Editing a minibinder against benzil reductase

The binder covers a loop-rich surface of benzil reductase from Selenomonas, where aromatic and aliphatic side chains lie among polar and charged ones. It is a helical minibinder of 85 residues and meets this surface mainly with its first two helices.

Target sequence: MQHVILTGISRGLGKALFENLVSREDTHLIGMGRTFSKELEKSQVSLVACNLSDTENLPVLKNLVPKGGDVVFINNAGTVEPIGAVGGLSVDKLRYAAAVNYISPMLLCNQLIALCKENGRKLRIVNISSGAAHYPIPGWAAYCSSKAAFKMFLDVVAEQEKTDSMVEVVHVDPGIMDTGMQEQIRAADAAGFPRLAEFQAYKTAGKLRTPEETAQQIIRDYIP

Starting binder: MARRRRTPEEKEERRRSMRTAAEQLLRLKEEGADPLAWEFALEYLDQLEDEEENGPAYDPDDPEEVEEHRRMKEFLRRLIEALRE

Structure prediction before any mutation:
């Protein structure tokens, strides 16, 4: 039995992931979100009310994850706002974006790493990233910076754990069709800041994936 | 319990956000950076739909804001379709 913790389950990629995982016999799905539809309440799924903007009151994950088995954390929740020129952005929305996209995911990962290392359990962190984490886009300063910050946090975790196979970090950019393209982004990122031309090459190399197609790829590649 | 009314400044800020998002998404598509536009458009559409169910960031009794919200969703859906062509 593996335990999969998934944030942002209400729609889009998170809903597609939830729907594909909920019926798996070998999987205990823990869905985290602010509210839940009545269709989500099923016997083998744990639903945890969680407001990621409230960094002071996050769930205590050791109380929610049963002992035994490996753990997968899928960081999918996020916000694109505030959108606009720096200098005119809402302070409350800036704080909200940092909390949801960066601070709360970091705090949850810190709990999970401690839990899994203490109990000898494997942990895989699947971070739903974005090209915006790699490329500055005018108007998206909060989104770009918060996604980049959490990616860097996880890259430090990957470096810390590189000689021990107990904690693994993967980054998934949802629009990218195959693993070869994701490897090219990772190689460009490791060699320096990716440029616009590298993202332009993806238009000619493949097609974009729907949330349903992306969910199936993530499960095939990282939750077999 | 009194409903919190949105200020004119909050309504205008939302309009600017939507306009800025649309302009940048179209620019990214024009420049051939389709994966960046795709990822953002999908996530923004999800966020707008979430606002309908979980406490709207617009006044549901203001017909102008309701129409602006609907138009932005339609723009995002059309952009997503165009990016798949």
């Amino acid at each position: 039995m593996q335990h999969v913790i998934l944030t942002g389950i209400s729609r889009g990629l998170g809903k597609a992931l939830f729907e594909n995982l909920v019926s798996r016999e070998d999987t205990h799905l823990i869905g985290m979100g602010r509210t839940f539809s009545k269709e989500l309440e099923k016997s083998q799924v744990s639903l945890v009310a969680c407001n990621l903007s409230d960094t002071e009151n996050l769930p205590v994950l050791k109380n929610l994850v049963p002992k035994g088995g490996d753990v997968v954390f899928i960081n999918n929740a996020g916000t694109v706002e505030p959108i606009g020129a720096v200098g005119g952005l809402s302070v409350d929305k800036l704080r909200y974006a940092a909390a949801v996209n960066y601070i709360s995911p970091m705090l949850l990962c810190n709990q999970l790493i401690a839990l899994c290392k203490e109990n000898g359990r494997k942990l895989r962190i699947v971070n739903i990233s974005s090209g915006a984490a790699h490329y500055p886009i005018p108007g998206w300063a909060a989104y770009c910076s918060s996604k980049a910050a959490f990616k860097m946090f996880l890259d430090v975790v990957a470096e810390q754990e590189k000689t021990d196979s107990m904690v693994e970090v993967v980054h998934v950019d949802p629009g990218i069709m195959d693993t070869g393209m994701q490897e090219q982004i990772r190689a460009a990122d490791a060699a320096g800041f990716p440029r616009l031309a590298e993202f332009q090459a993806y238009k000619t190399a493949g097609k974009l994936r729907t949330p349903e197609e992306t969910a199936q790829q993530i499960i095939r590649d990282y939750i077999p | 319990m009194a409903r919190r009314r949105r200020t004119p400044e909050e309504k205008e800020e939302r309009r600017r956000s939507m306009r800025t998002a649309a302009e940048q998404l179209l620019r990214l598509k024009e420049e051939g950076a389709d994966p960046l536009a795709w990822e953002f458009a999908l996530e923004y559409l999800d966020q707008l739909e979430d606002e309908e169910e979980n406490g709207p960031a617009y006044d549901p009794d203001d017909p102008e804001e309701v129409e602006e919200h609907r138009r932005m969703k339609e723009f995002l859906r059309r952009l997503i379709e165009a990016l798949r062509e």

Every structure and binding effect here comes from computation, and none from measurement. Each step makes one edit to the running best, which at first is the starting binder.

1. Phe40→Met changes a residue in the binder's second helix that rests against the target's Val80, Ile83, Trp140 and Tyr143. Would this leave the binder binding any differently? Yes, it is predicted to bind more strongly, and the edit is carried forward. Methionine keeps Trp140 and Tyr143 and trades the other two for Ile137, while the binder's Ala21 gains contact with Trp140. A flexible, nonpolar chain may fit this patch better than a rigid ring.

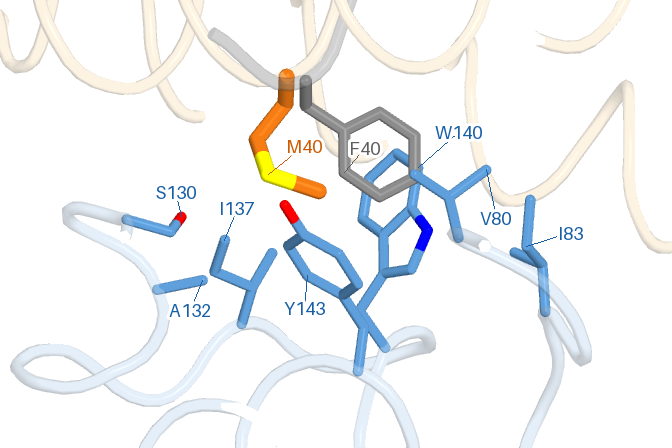
Phe40→Met near the target's Ile137, Trp140 and Tyr143, with the old side chain gray, the new one orange and target residues blue. Throughout, dashed lines are the polar contacts of just the one model drawn; the discussion ignores those that don't recur across predictions.

2. Glu49→Met replaces a second-helix residue lying against the target's Arg11. Does this variant bind more tightly or more loosely than the running best? Far more loosely, by prediction, so Glu49 stays. The variant cannot be placed reliably on the target, leaving its contacts unknown. Losing a negative charge beside the arginine is one possible cause.

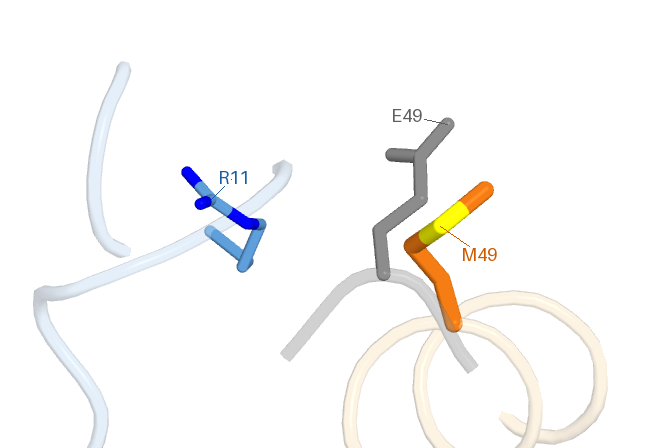
Glu49→Met beside the target's Arg11, with the variant laid onto the earlier design's pose.

3. Gln47→Asn shortens a second-helix side chain that hydrogen bonds to the target's Thr79 and the backbone of Val80. Is it predicted to strengthen or weaken binding? To strengthen it, and it joins Met40 in the running best. Asparagine sits against the target's Val80 and Glu81 and hydrogen bonds to Glu81, while the binder's Asp50 forms a salt bridge with Arg11. The shorter amide may let this stretch of helix settle more comfortably.

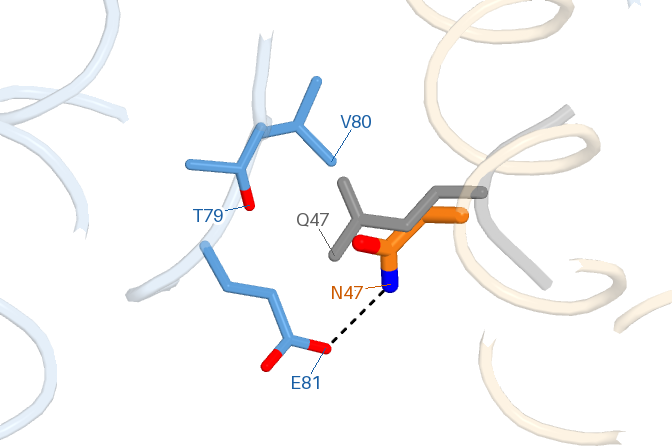
Gln47→Asn with the target's Thr79, Val80 and Glu81.

4. Asp34→Asn neutralizes a residue at the start of the second helix that forms a salt bridge with the target's Lys203. Does that damage binding? It does; predicted binding suffers, and Asp34 is kept. Asparagine only grazes the target's Tyr202 and Leu208. Since the two side chains are similar in size, the lost charge pairing is the likely reason.

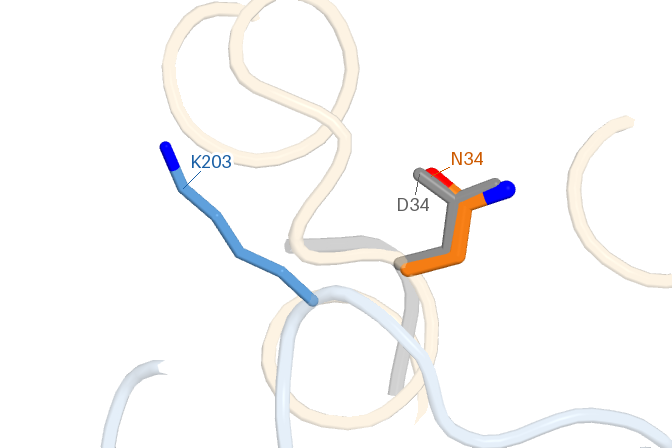
Asp34→Asn beside the target's Lys203.

5. Leu36→Phe enlarges a second-helix residue nestled against the target's Gly131, Tyr135 and Ile137. How does its affinity compare with that of the running best? It is predicted to fall far short, and the edit is dropped. The ring exchanges Ile137 for Phe199, and the binder loses both Glu13's salt bridge to Lys93 and Asn47's hydrogen bond to Glu81. Such distant losses suggest that a different shape here shifts the whole binder.

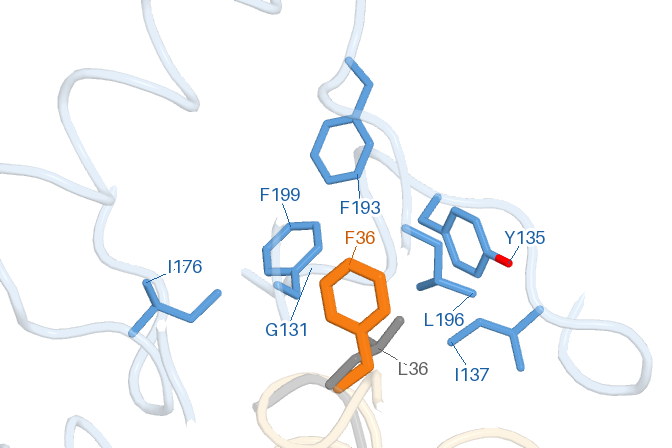
Leu36→Phe among the target's Gly131, Tyr135, Ile137 and Phe199.

6. Thr20→Ile alters a first-helix residue that leans on the target's Ile83. Would binding change? Yes, it is predicted to be much weaker, so Thr20 remains. Isoleucine still meets Ile83, but the binder's Glu13 loses its salt bridge to Lys93. The spot may need a closely matched size, which extra hydrophobic surface cannot replace.

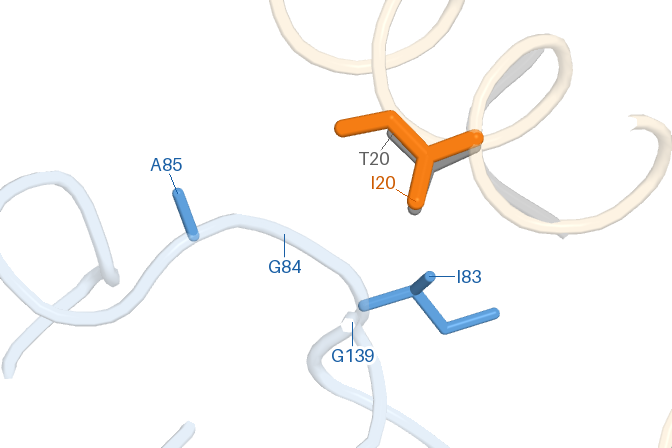
Thr20→Ile near the target's Ile83, Gly84 and Gly139.

7. Leu28→Val trims a first-helix residue in contact with the target's Ile137. Is the grip tighter or looser? The predicted grip is far looser, and Leu28 stays. No dependable bound arrangement emerges, so any explanation is tentative. Valine has less reach and is less suited to helices, and either could matter.

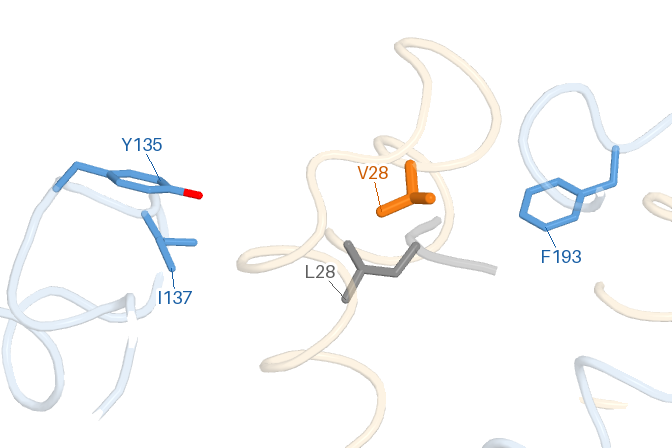
Leu28→Val near the target's Tyr135, Ile137 and Phe193.

8. Leu83→Tyr changes a residue in the binder's third helix that only brushes the target's Leu208. Should this strengthen or weaken binding? It is predicted to weaken it, and is set aside. Tyrosine makes fuller contact with Leu208, but the binder's Trp38 loses its hydrogen bond to the backbone of Arg209, and Pro35 leaves Ile176. The larger ring may disturb more than it adds.

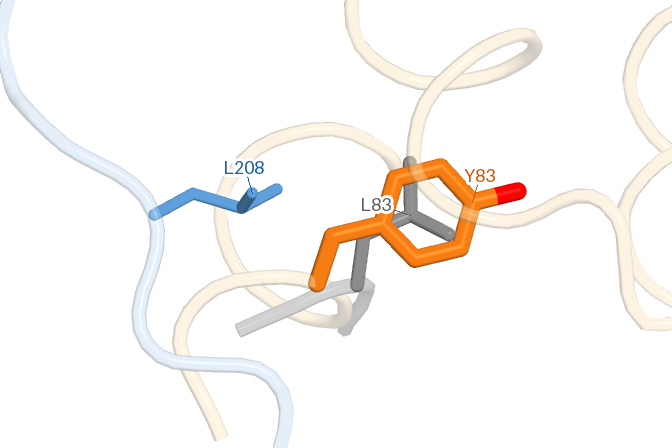
Leu83→Tyr beside the target's Leu208.

9. Glu39→Arg reverses the charge of a second-helix residue that hydrogen bonds to the target's Ser130 and the backbone of Gly131, and touches Pro174. Is binding harmed? It is; predicted binding declines, so Glu39 is retained. Arginine keeps Pro174 and bonds to the backbone of Ser129, but both original hydrogen bonds go, as does Trp38's bond to Arg209. The site probably prefers a hydrogen bond acceptor to a long donor.

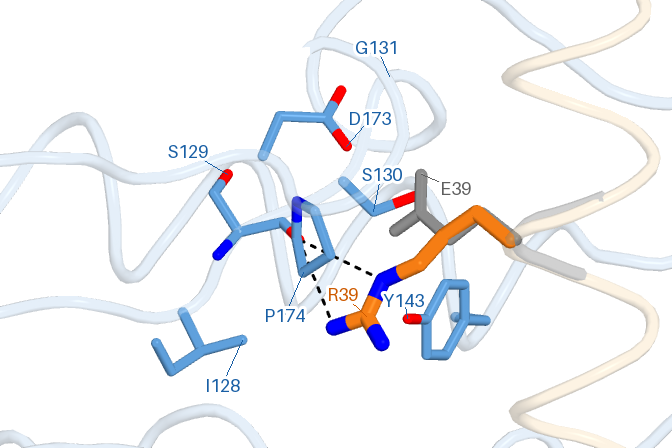
Glu39→Arg among the target's Ser129, Ser130, Gly131 and Pro174.

10. Leu36→Thr puts a smaller, polar residue where leucine meets the target's Gly131, Tyr135 and Ile137. Where does its affinity stand against the running best? Far below it, in the prediction, and Leu36 stays. Threonine reaches only Gly131, and the binder's Glu31 and Trp38 each lose a hydrogen bond to the target. Again, the site appears to depend on leucine's shape.

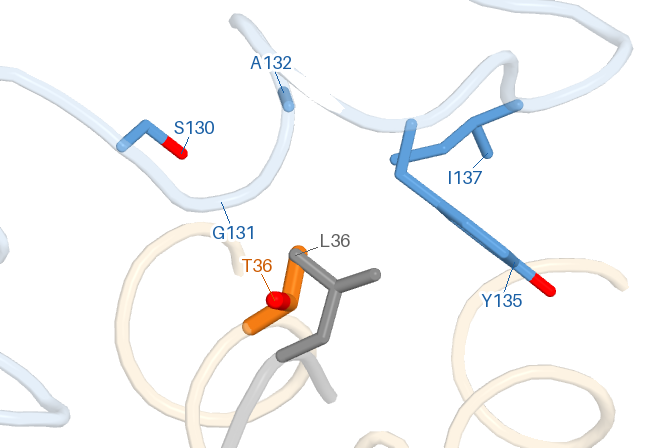
Leu36→Thr with the target's Gly131, Tyr135 and Ile137.

11. Glu13→His replaces the first-helix partner in a salt bridge with the target's Lys93. Would the binder hold on any differently? Yes, much more weakly according to the prediction, so the edit is discarded. Histidine makes only glancing contact with the target's Ile83 and Gly88. Being mostly uncharged, it probably cannot replace the attraction to lysine.

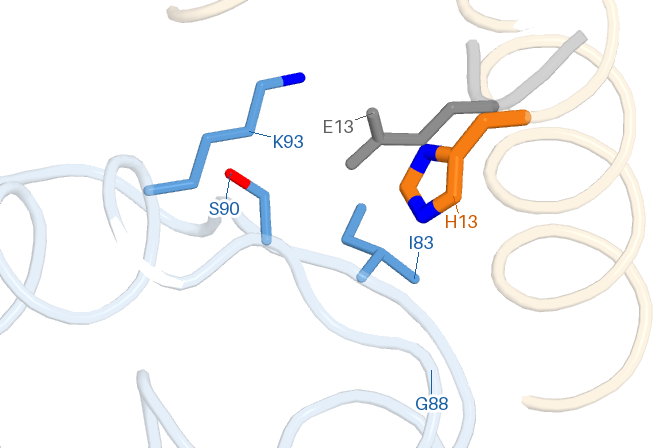
Glu13→His near the target's Ile83, Gly88 and Lys93.

12. Arg27→Tyr changes a first-helix residue that has no lasting contact with the target. Does the variant bind more tightly or more loosely? It is predicted to bind more loosely, and Arg27 is kept. Tyrosine reaches the target's Leu196, while the binder's Leu28 loses Ile137. That trade may contribute, but arginine could also have a role that the contacts do not reveal.

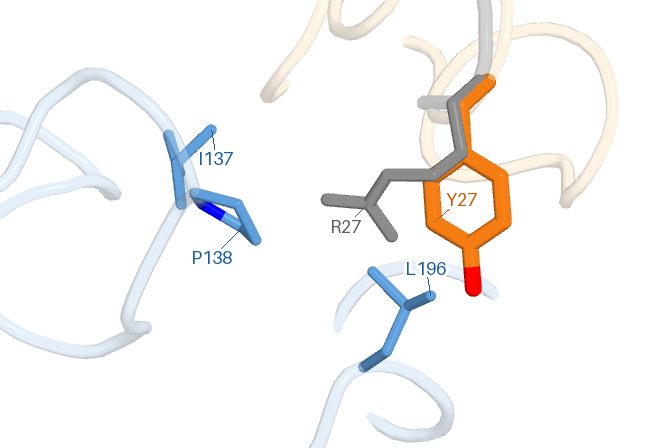
Arg27→Tyr near the target's Ile137, Pro138 and Leu196.

13. Ala33→Leu enlarges a residue in the loop between the binder's first two helices, where alanine skims the target's Leu196, Phe199 and Gln200. Will binding strengthen or weaken? Neither; predicted binding stays about the same, and the running best keeps Ala33. Leucine settles against the target's Tyr135, Leu196 and Phe199, but the binder's Pro35 loses Ile176. Gain and loss may cancel.

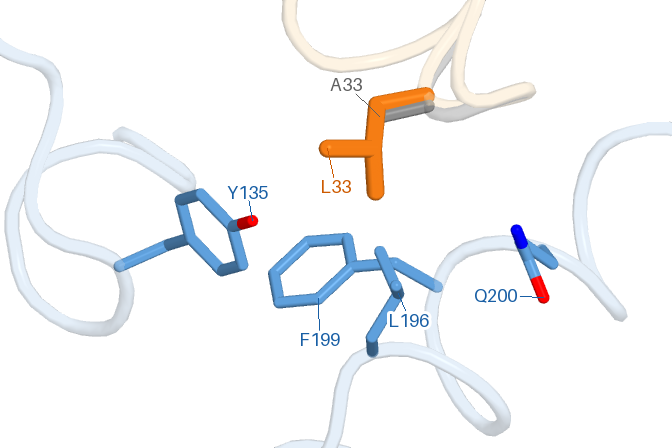
Ala33→Leu among the target's Tyr135, Leu196, Phe199 and Gln200.

14. Leu36→Met offers an unbranched, nonpolar chain in place of the leucine touching the target's Gly131, Tyr135 and Ile137. Does this hurt binding? It does; predicted binding suffers greatly, and the edit is dropped. Methionine touches the same residues, so the contacts do not explain the loss. Together with phenylalanine and threonine, it suggests that leucine's particular shape matters.

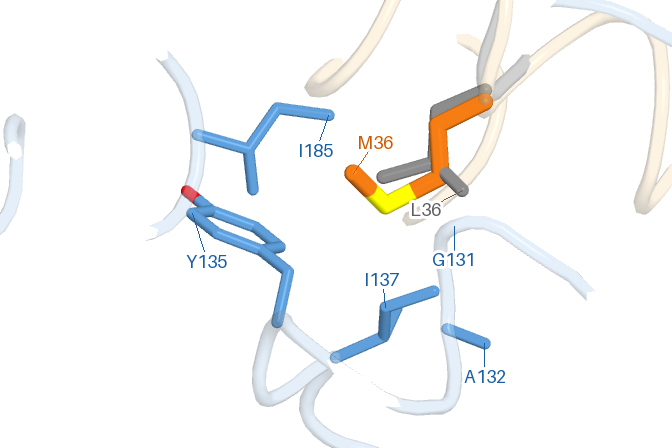
Leu36→Met with the target's Gly131, Tyr135 and Ile137.

15. Arg27→Met removes the charge from the first-helix arginine that has no regular target partner. How does the variant's affinity measure up? It is predicted to trail the running best by a wide margin, so Arg27 stays. Methionine finds no partner either, and the contacts offer no explanation. Both replacements remove a positive charge, which might support the binder's own structure.

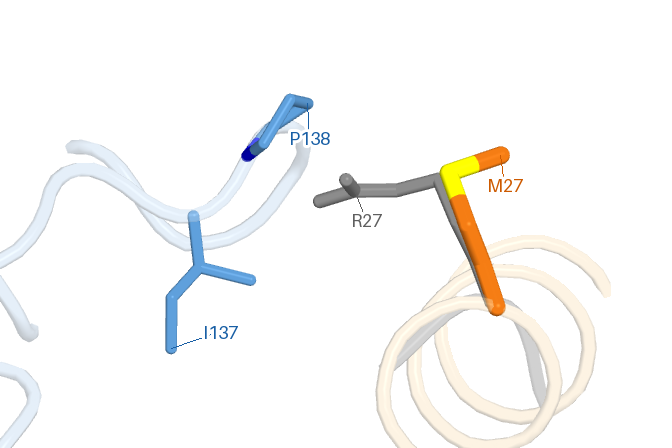
Arg27→Met near the target's Ile137 and Pro138.

16. Thr20→Ser removes a methyl group from the first-helix residue resting on the target's Ile83. Would so small an edit alter binding? Yes, predicted binding is weaker, and Thr20 is retained. Serine has only faint contact with the target's Ile83, Gly84 and Gly139. With both a larger and a smaller residue faring worse, threonine seems to be the size that fits.

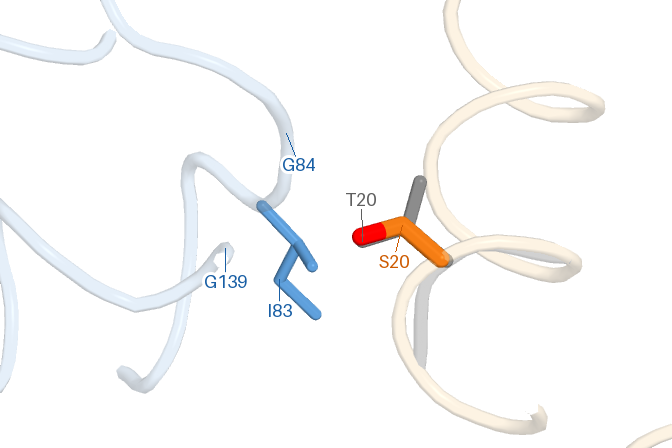
Thr20→Ser near the target's Ile83, Gly84 and Gly139.

17. Ala21→Arg puts a long, charged chain where a first-helix alanine tucks against the target's Ile83 and Trp140. Is binding tighter or looser? Much looser, as predicted, so Ala21 remains. The variant's position on the target is too uncertain to give contacts. Arginine may simply have no room between these nonpolar side chains.

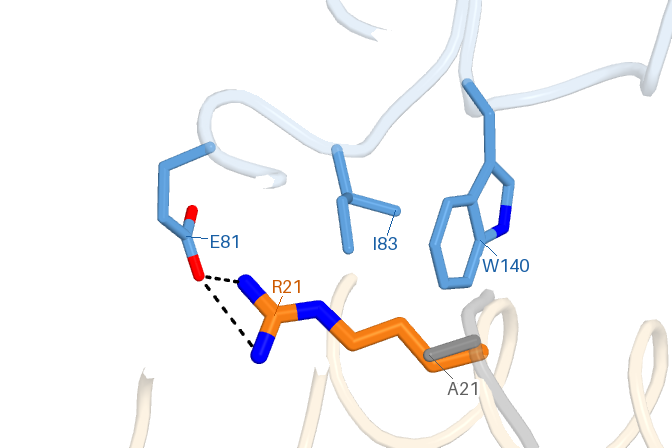
Ala21→Arg near the target's Glu81, Ile83 and Trp140.

18. Glu31→Asp shortens a residue at the end of the first helix that touches the target's Leu196 and hydrogen bonds through its own backbone to Gln200. Is this predicted to strengthen or weaken binding? To weaken it, so Glu31 stays. Aspartate keeps both contacts, leaving the decline unexplained by them. Its lower tendency to form helices is one possibility.

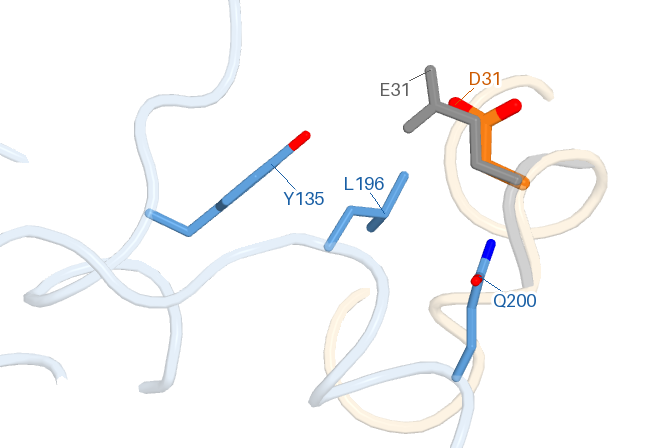
Glu31→Asp with the target's Tyr135, Leu196 and Gln200.

The best design overall carries Phe40→Met + Gln47→Asn. It is predicted to bind better than the starting binder, with a confidently modelled interface.

Final binder: MARRRRTPEEKEERRRSMRTAAEQLLRLKEEGADPLAWEMALEYLDNLEDEEENGPAYDPDDPEEVEEHRRMKEFLRRLIEALRE

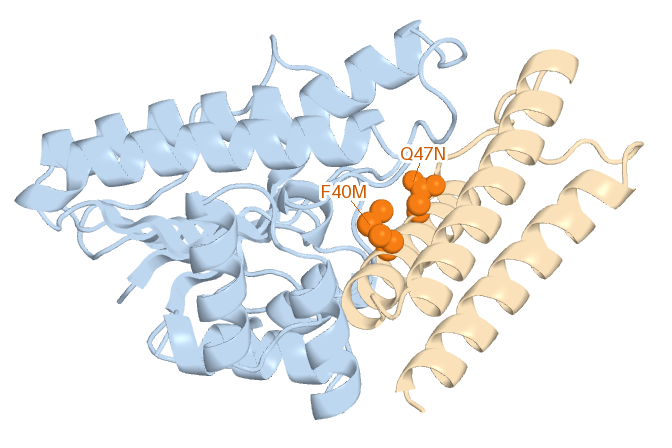
The whole final complex, with the target pale blue, the binder pale orange and the side chains of Phe40→Met + Gln47→Asn as orange spheres.

The predictions favor closely fitted side chains on the target's nonpolar patch around Ile83, Tyr135, Ile137, Trp140 and Tyr143. On the binder, that means flexible methionine at 40, leucine at 28 and 36, small alanine at 21 and threonine at 20. Position 36 looks especially demanding, since even methionine is predicted to bind far worse.

Around that patch, the predictions favor acidic binder residues facing the target's basic ones: Glu13 with Lys93, Asp34 with Lys203 and, less certainly, Glu49 beside Arg11. They also favor the short amide of the binder's Asn47 against Glu81, and the carboxylate of its Glu39 at Ser130 and Gly131. The binder's Arg27 and Glu31 are preferred to their tested replacements, though the contacts do not show why.

The changes the predictions disfavor are removing those charges, resizing the well-fitted residues and adding bulk merely to gain contact. New contacts from the binder's positions 27, 33 and 83 each come with a loss elsewhere, and none improves predicted binding.